Designing an antibody Fv against a GNAT family N-acetyltransferase

How do you grip a surface that mixes modest nonpolar side chains with charges and exposed backbone? This site on a GNAT family N-acetyltransferase from Pseudomonadota offers helical proline, valine, alanine and leucine, bordered by arginines, acidic residues and loops. A binder has to cover the hydrocarbon while giving any polar group it buries a partner in place of water.

Target sequence: MTIGVRPATDADRPVLRALFLHARRVTFDWLPAEQFHPGDFDAQTRGERILVAEDEAGAVTGFVSVWEPDAFIHHLFVAQERQREGIGHALLCAAGWPREPLRLKCLVRNERALAFYRAHGFAEAGRGSTDDGEYVLLESGHV

Starting Fv: VH: EVQLVESGGNLVQPGGSLRLSCEVSGFTRRSLLNSWVRQAPGQGLEWLSIIITPSLKLYAESVKDRFTISRPDSKNTLYLQMNSLRAEDTGTYFCARYEWTEKYQVDVWGQGTTVTVSS VL: DIQMTQSPSSLSASVGDRVTITCQASQDIGSYLNWYQQKPGKAPKLLIYGASNLATGVSSKFSGSGSGTHFTLTISSLQPEDIATYYCQQNWDLSLSFGGGTKVEIK

Predicted structure:
């Protein structure tokens, strides 16, 4: 299984909008589905570095979006049917893990994502609340 | 060069079913998306369905719940299962496939297969 | 749903004329707009992608412009081989809505 990771292009954006919308509706099923919109991808990734994972046929299987000034992973999404194929790990590595410290917020109710990041050595560095719920701040690279 | 060949178009009675196939031939570097588009006689193009992932498929309201798009993982074949066919489903059905490069999008279309729904 | 309104629905022009076709989107779609040519009895052929980029192998007599909600396709010098129906299509989202088409004929 070959996982390619590359910078996103403008041609990827329609697929990324659809994947992002779908992933958030499925993952955050305690929130009203109608609060998530196709344009959220563009708004929430503005100014961020976007890397896409693709398979041998060129299908986009996931992406990561990083706010580089803070080394902050804003979004990391892997297509639901592909989640056990190492794609999340490949995207995390492309974002700089483990050599560069990275930070992110993860909603407390998102247990699958919390387990993924903890398995990669991220540790809790804080907590807070948003309109979408309580979150933990996770950081890698602790010495 | 990528070529798409549709097949499975036929004459069918209202309420019947058909399965359309789209075979990919030729060299491709990437294939992102597969979709179906139809054109009724003398009319414009109407998007019907697109498969993004096995779990994420989109359908036009006119065919939702009657048509199913699929692409088996190990095949270069796209399918459209059409059930509960109506007279207004009569037309030419095209498949389309996108291939991206870093610089531009390439669209490839098949030549179409004709479906006629009449009693 | 993103609705695409294309005008005119048909036109007739003389050989050598400059022809302009317009397309309007119901929302801002940036530059996510394609133009297709469909000759009678044939599949559509991509002419322009990303509102203004010429597809590989397409004559430079075709050009596209616009962004946001208003777009144009221009044929700089109409020839008999350009008799076709032309369609715009948004690809901002993956419902891939088409305009109603513009049938171009020679006088």
């Amino acid at each position: 299984m070959t996982i390619g990771v590359r910078p996103a292009t403008d041609a990827d954006r329609p697929v990324l909008r659809a994947l992002f919308l779908h992933a958030r509706r499925v993952t955050f099923d305690w929130l009203p589905a109608e609060q998530f919109h196709p344009g959220d991808f563009d708004a929430q990734t503005r100014g961020e570095r976007i890397l896409v994972a693709e398979d041998e046929a060129g299908a986009v299987t996931g992406f990561v979006s990083v706010w580089e000034p803070d080394a902050f992973i804003h979004h990391l999404f892997v297509a639901q049917e592909r989640q056990r194929e190492g794609i999340g790990h490949a995207l995390l590595c492309a974002a700089g893990w483990p050599r560069e410290p990275l930070r992110l917020k993860c909603l407390v109710r998102n247990e699958r994502a919390l387990a993924f990041y903890r398995a990669h050595g991220f540790a809790e560095a804080g907590r807070g609340s948003t309109d979408d719920g309580e979150y933990v701040l996770l950081e890698s690279g602790h010495v | 060069e990528v070529q798409l060949v549709e097949s499975g178009g036929n004459l069918v009675q209202p309420g019947g079913s058909l399965r359309l196939s789209c075979e990919v031939s030729g060299f491709t570097r990437r294939s992102l998306l597969n979709s179906w588009v139809r054109q009724a006689p003398g009319q414009g193009l109407e998007w019907l369905s697109i498969i993004i992932t096995p779990s994420l498929k989109l359908y036009a309201e006119s065919v939702k719940d009657r048509f199913t798009i699929s692409r088996p993982d190990s095949k270069n074949t796209l399918y459209l299962q059409m059930n509960s066919l109506r007279a207004e489903d009569t037309g030419t059905y095209f498949c389309a496939r996108y291939e991206w490069t870093e610089k531009y999008q390439v669209d490839v279309w098949g030549q179409g297969t004709t479906v006629t729904v009449s009693s | 749903d993103i609705q695409m309104t294309q005008s005119p629905s048909s036109l007739s022009a003389s050989v050598g004329d400059r022809v302009t076709i317009t397309c309007q989107a119901s929302q801002d779609i940036g530059s996510y707009l394609n133009w297709y040519q469909q000759k009678p009895g044939k599949a559509p052929k991509l002419l322009i992608y990303g509102a203004s980029n010429l597809a590989t192998g397409v004559s430079s007599k075709f050009s596209g412009s616009g962004s946001g909600t208003h777009f144009t396709l221009t044929i700089s010098s109409l020839q008999p081989e350009d008799i076709a129906t032309y369609y715009c299509q948004q690809n901002w989202d993956l419902s891939l809505s088409f305009g109603g088409g513009t049938k171009v004929e020679i006088k």

Binder residues carry H: for the heavy chain or L: for the light chain, and unprefixed residues belong to the target. Numbering is sequential along each chain and follows no antibody scheme. Every structure and outcome here is computed, and none comes from a bench measurement. The parent is the best design at the time of each trial.

Trial 1. L:Tyr32→Val replaces a CDR-L1 ring that lies against Arg13 and Pro14 and hydrogen bonds to the Asp10 backbone. Here the replacement sharply lowers predicted binding, and the parent stays. The variant cannot be placed reliably on the target. Valine has neither tyrosine's reach nor its hydroxyl, and either loss could matter.

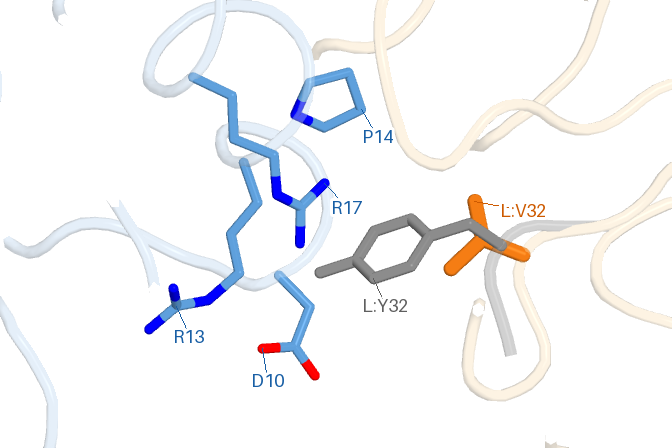
L:Tyr32→Val beside Asp10, Arg13, Pro14 and Arg17, with the old side chain gray, the new one orange and target residues blue. Here and below, any dashes link polar atoms that lie close in one sampled model; a bond that most other predictions lack is treated as absent in the text.

Trial 2. H:Thr53→Lys changes a CDR-H2 residue that hydrogen bonds to Glu81. The predicted interface is likely far worse than the parent's, so threonine stays. No dependable binding geometry emerges. Lysine beside glutamate sounds attractive, but its long chain probably cannot fit where a short hydroxyl side chain already reaches the acid.

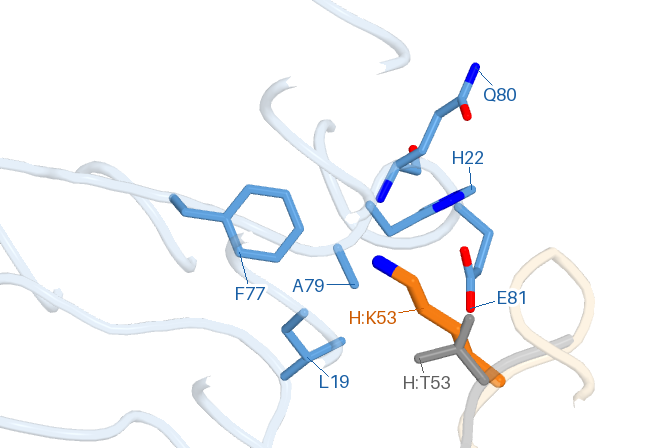
H:Thr53→Lys laid onto the parent's pose, near Leu19, His22 and Glu81.

Trial 3. H:Ser31→Gly + H:Leu32→Lys alters CDR-H1, where the serine shares a backbone-to-backbone hydrogen bond with Ala57 and the leucine grazes Ala59. The pair registers as a predicted affinity gain and becomes the parent. Glycine keeps the bond, lysine rests against Ala57, and L:Tyr32 loses its Arg13 contact. Lysine may suit this loop by offering methylenes for packing and a tip that tolerates water, though neither replacement is tested alone.

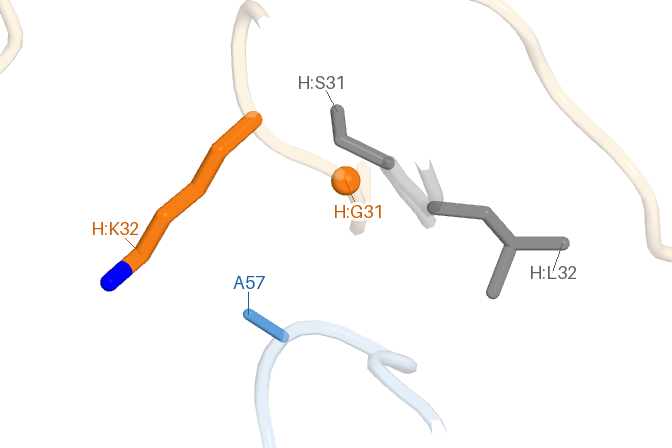
H:Ser31→Gly + H:Leu32→Lys beside Ala57, with the old binder laid onto the new pose.

Trial 4. H:Trp100→Thr shrinks a CDR-H3 residue that contacts Val15. Here modelled binding holds about steady, and the parent is kept. Threonine still reaches Val15, although the H:Lys32 contact with Ala57 and a backbone hydrogen bond from H:Ser55 to Glu81 disappear. Touching Val15 apparently does not require a whole indole.

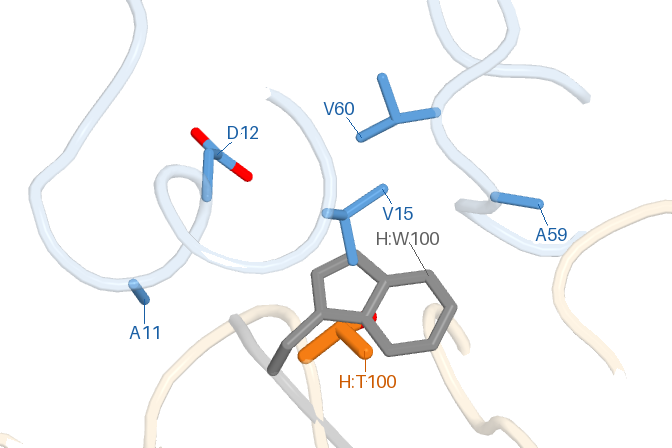
H:Trp100→Thr with Ala11, Asp12, Val15, Ala59 and Val60.

Trial 5. H:Trp100→Arg + H:Tyr104→Arg + L:Asn91→Leu replaces that same tryptophan, a tyrosine with no lasting target contact, and an asparagine that brushes Pro14. The predicted interface is likely on a par with the parent's, and nothing carries forward. H:Arg100 meets Val15, as H:Leu33 now does, while H:Arg104 stays unengaged and L:Leu91 only brushes Pro14. The contacts lost in trial 4 go again. H:100 seems tolerant of quite different side chains.

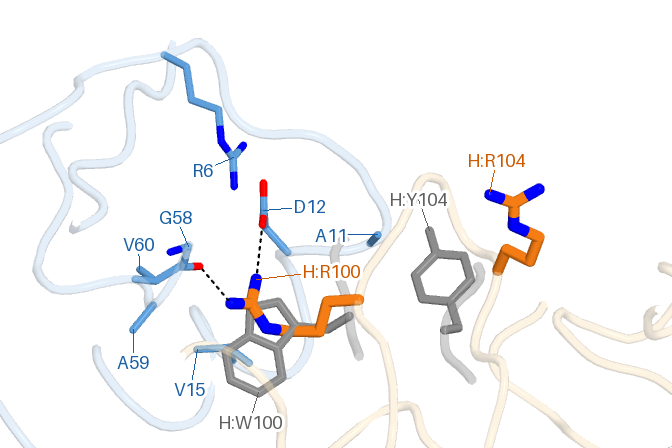
H:Trp100→Arg + H:Tyr104→Arg near Arg6, Ala11, Asp12 and Val15.

Trial 6. H:Gly31→Leu adds a side chain where the backbone bonds to Ala57. This comes up as a predicted affinity gain and gives the next parent. The leucine itself holds no stable contact, and both the Ala57 bond and the H:Ser55 backbone bond to Glu81 vanish. However, H:Leu33 now meets Val15 and H:Trp100 meets Pro14. The benefit is plausibly indirect: replacing flexible glycine may shift the loop so that nearby side chains settle onto the helix.

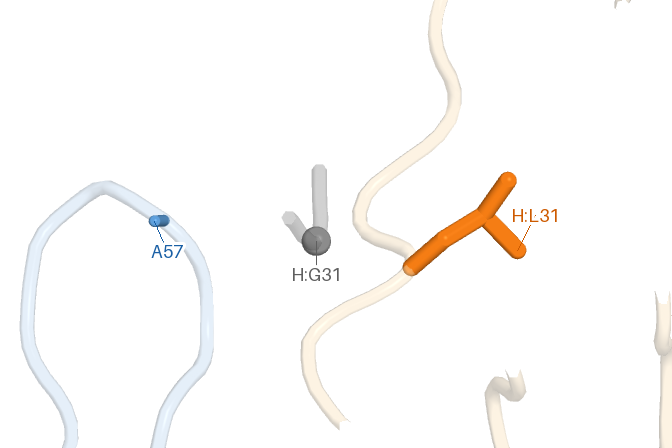
H:Gly31→Leu beside Ala57.

Trial 7. H:Thr101→Phe enlarges a CDR-H3 residue that only skims Ala11. Here expected binding falls steeply, so threonine remains. The ring reaches Gly58, while neighbouring H:Glu102 loses its contact with Thr9. Accommodating the bulk probably displaces the loop, at a cost the new contact cannot repay.

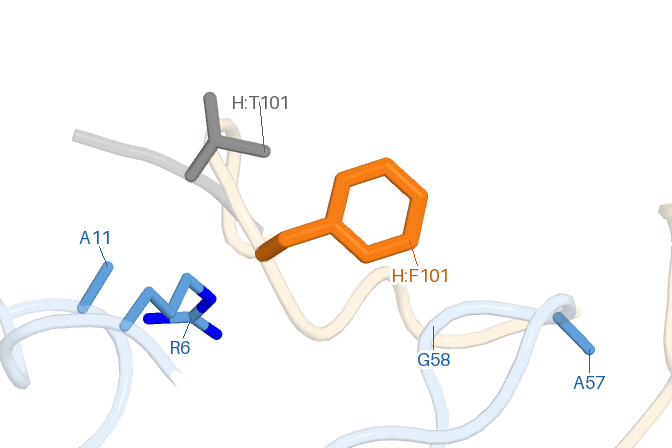
H:Thr101→Phe with Arg6, Ala11, Ala57 and Gly58.

Trial 8. H:Asn34→Met + H:Leu56→Val changes an asparagine with no consistent target contact and a leucine lying against Ala18 and His22. The computed interface is likely equal to that of the parent, which stays. Methionine finds no partner, valine contacts Leu19 and His22, and L:Asp93 picks up Pro38. This looks like an even exchange of nonpolar contacts along the helix.

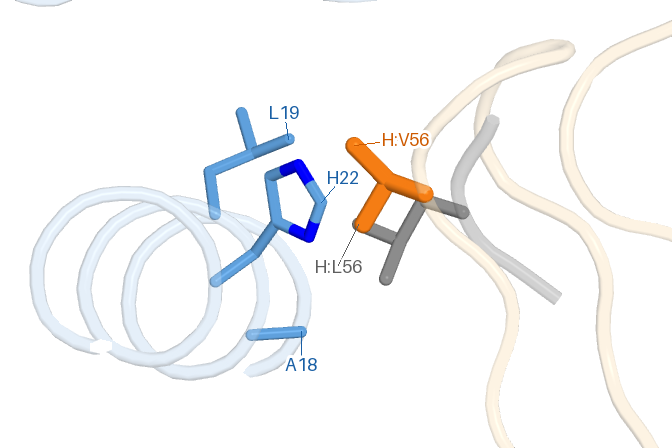
H:Leu56→Val with Ala18, Leu19 and His22.

Trial 9. H:Leu56→Val + L:Asn91→Tyr + L:Asp93→Thr revisits the leucine on Ala18 and His22, along with the CDR-L3 asparagine grazing Pro14 and an aspartate without a regular partner. The prediction flags an affinity gain, and all three enter the parent. Valine again meets Leu19 and His22, tyrosine only grazes Pro14, threonine sits against Pro38, and H:Ser55 regains its backbone bond to Glu81. Comparison with trial 8 points toward the light-chain pair without separating them. Pro38 is contacted there too, so that contact alone is an incomplete explanation.

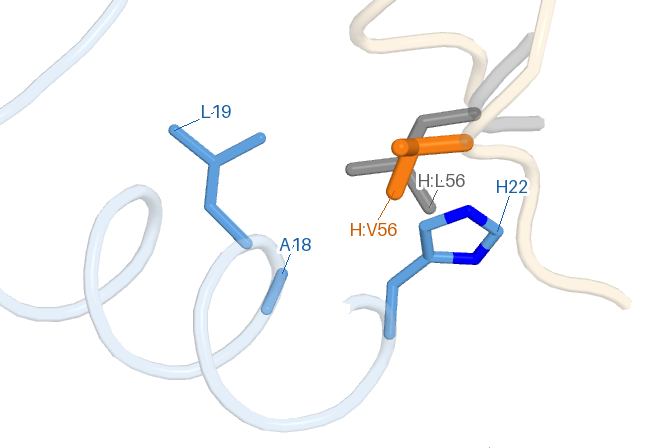
H:Leu56→Val alongside target residues Ala18, Leu19 and His22.

Trial 10. H:Arg29→Lys + L:Trp92→Ser replaces an arginine hydrogen bonded to the Glu56 backbone and a tryptophan covering Arg17, Pro38 and Gly39. Here predicted binding drops, and the parent is retained. Serine preserves the position's backbone bond to Arg17 but none of the packing, lysine loses Glu56, and the H:Ser55 backbone bond goes. Both replacements could contribute, since serine lacks the indole's broad face and lysine lacks the guanidinium's reach and donor geometry.

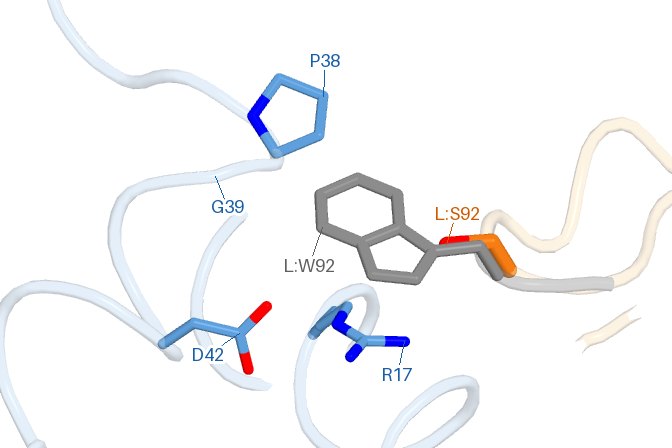
L:Trp92→Ser with Arg17, Pro38, Gly39 and Asp42.

Trial 11. H:Arg29→Lys + L:Tyr32→Phe + L:Leu94→Phe changes the Glu56 partner, the tyrosine on Asp10 and Pro14, and a leucine spanning Pro14, Val15 and Ala18. The modelled interface is likely much poorer than the parent's, and the set is dropped. Lysine again misses Glu56, L:Phe32 keeps Pro14 without bonding to Asp10, and L:Phe94 loses Ala18. H:Leu33 also leaves Val15, and H:Trp100 leaves Pro14. Conservative-looking replacements can evidently remove the very groups that bond to target backbone, though their individual costs are unresolved.

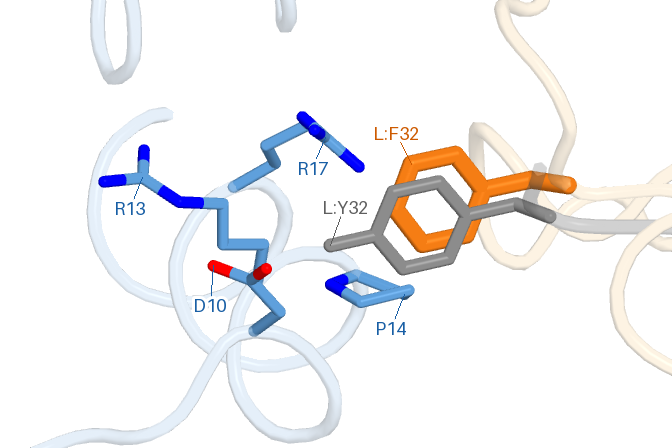
L:Tyr32→Phe with Asp10, Arg13, Pro14 and Arg17.

Trial 12. H:Lys32→Asp + H:Ile52→Arg + H:Ser55→Asp replaces a lysine now against Gly58 and Ala59, an isoleucine on Leu19, and a serine bonded to Glu81. The prediction signals a large affinity loss, leaving the parent unchanged. With no trustworthy pose, there are no new contacts to inspect. Plausible causes include repulsion between H:Asp55 and Glu81, and a bulky charge forced against nonpolar Leu19.

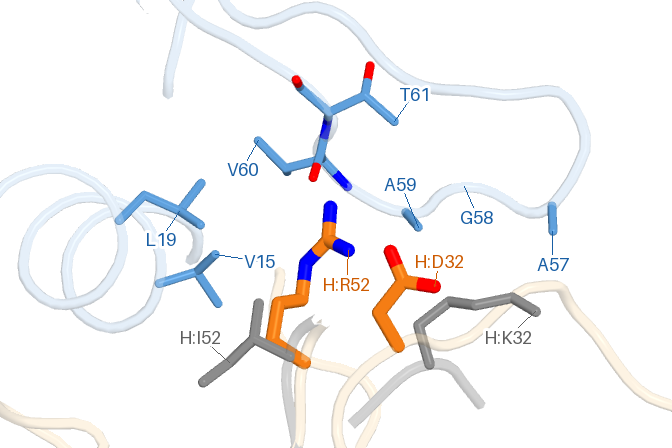
H:Lys32→Asp + H:Ile52→Arg laid onto the parent's pose, near Val15, Leu19, Gly58 and Ala59.

Trial 13. H:Thr101→Glu + L:Tyr32→Glu + L:Tyr91→Phe changes the threonine skimming Ala11, the tyrosine on Asp10 and Pro14, and the tyrosine grazing Pro14. Here the combination lowers expected binding and is not kept. H:Glu101 still skims Ala11, L:Glu32 trades its old contacts for a salt bridge with Arg17, L:Phe91 settles against Pro14, and H:Lys32 loses Ala59. The salt bridge may compensate only partly for the tyrosine's hydrogen bond and ring packing.

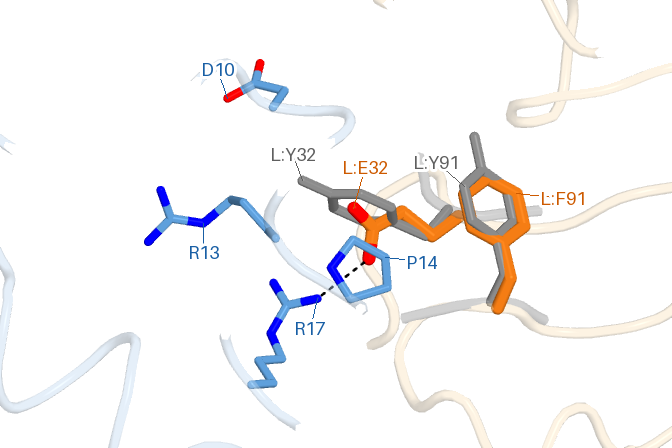
L:Tyr32→Glu + L:Tyr91→Phe with Asp10, Arg13, Pro14 and Arg17.

Trial 14. H:Arg29→Phe changes only the residue that bonds to the Glu56 backbone. The predicted interface is likely far weaker than the parent's, so arginine stays. Phenylalanine makes no persistent contact, and the Fv adopts a different pose. Given that lysine also misses Glu56, arginine may help fix the binder's orientation in a way that neither charge nor bulk alone supplies.

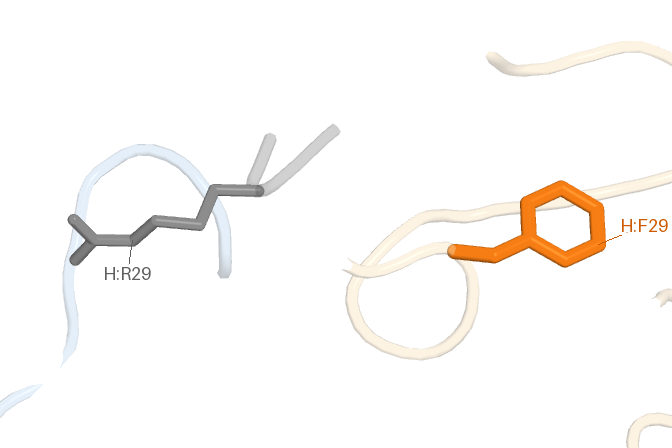
H:Arg29→Phe, with the old binder laid onto the new pose and no target residue close enough to draw.

The best design overall comes from trial 9 and differs from the start by H:Ser31→Leu + H:Leu32→Lys + H:Leu56→Val + L:Asn91→Tyr + L:Asp93→Thr. Its interface is confidently modelled and predicted to be far better than the starting one.

Final Fv: VH: EVQLVESGGNLVQPGGSLRLSCEVSGFTRRLKLNSWVRQAPGQGLEWLSIIITPSVKLYAESVKDRFTISRPDSKNTLYLQMNSLRAEDTGTYFCARYEWTEKYQVDVWGQGTTVTVSS VL: DIQMTQSPSSLSASVGDRVTITCQASQDIGSYLNWYQQKPGKAPKLLIYGASNLATGVSSKFSGSGSGTHFTLTISSLQPEDIATYYCQQYWTLSLSFGGGTKVEIK

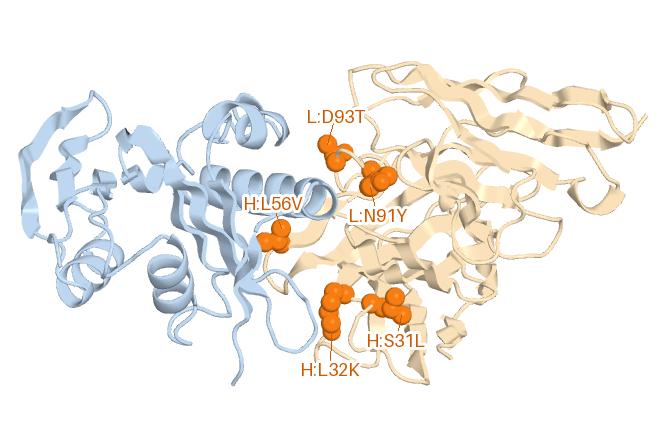
The final complex, with the target pale blue, the binder pale orange and side chains that differ from the start as orange spheres.

So what does this target want? The predictions favor nonpolar coverage of the helix from Pro14 to His22, supplied by H:Leu33, H:Ile52, H:Val56, H:Trp100 and L:Leu94, with the broad ring of L:Trp92 over Arg17, Pro38 and Gly39. Around that patch they favor well-fitted hydrogen bonding groups: arginine at H:29 for the Glu56 backbone, tyrosine at L:32 for the Asp10 backbone, and small hydroxyl residues at H:53 and H:55 for Glu81.

The predicted gains come beside these anchors, from leucine at H:31 and from combinations containing H:Lys32 or L:Tyr91 with L:Thr93, while H:56 and H:100 tolerate some variation in the backgrounds tried. The predictions argue against a bulky ring at H:101, added charges in the close-fitting stretch of CDR-H2, and giving up the side chains that bond to Asp10 and Glu56, even for close chemical relatives.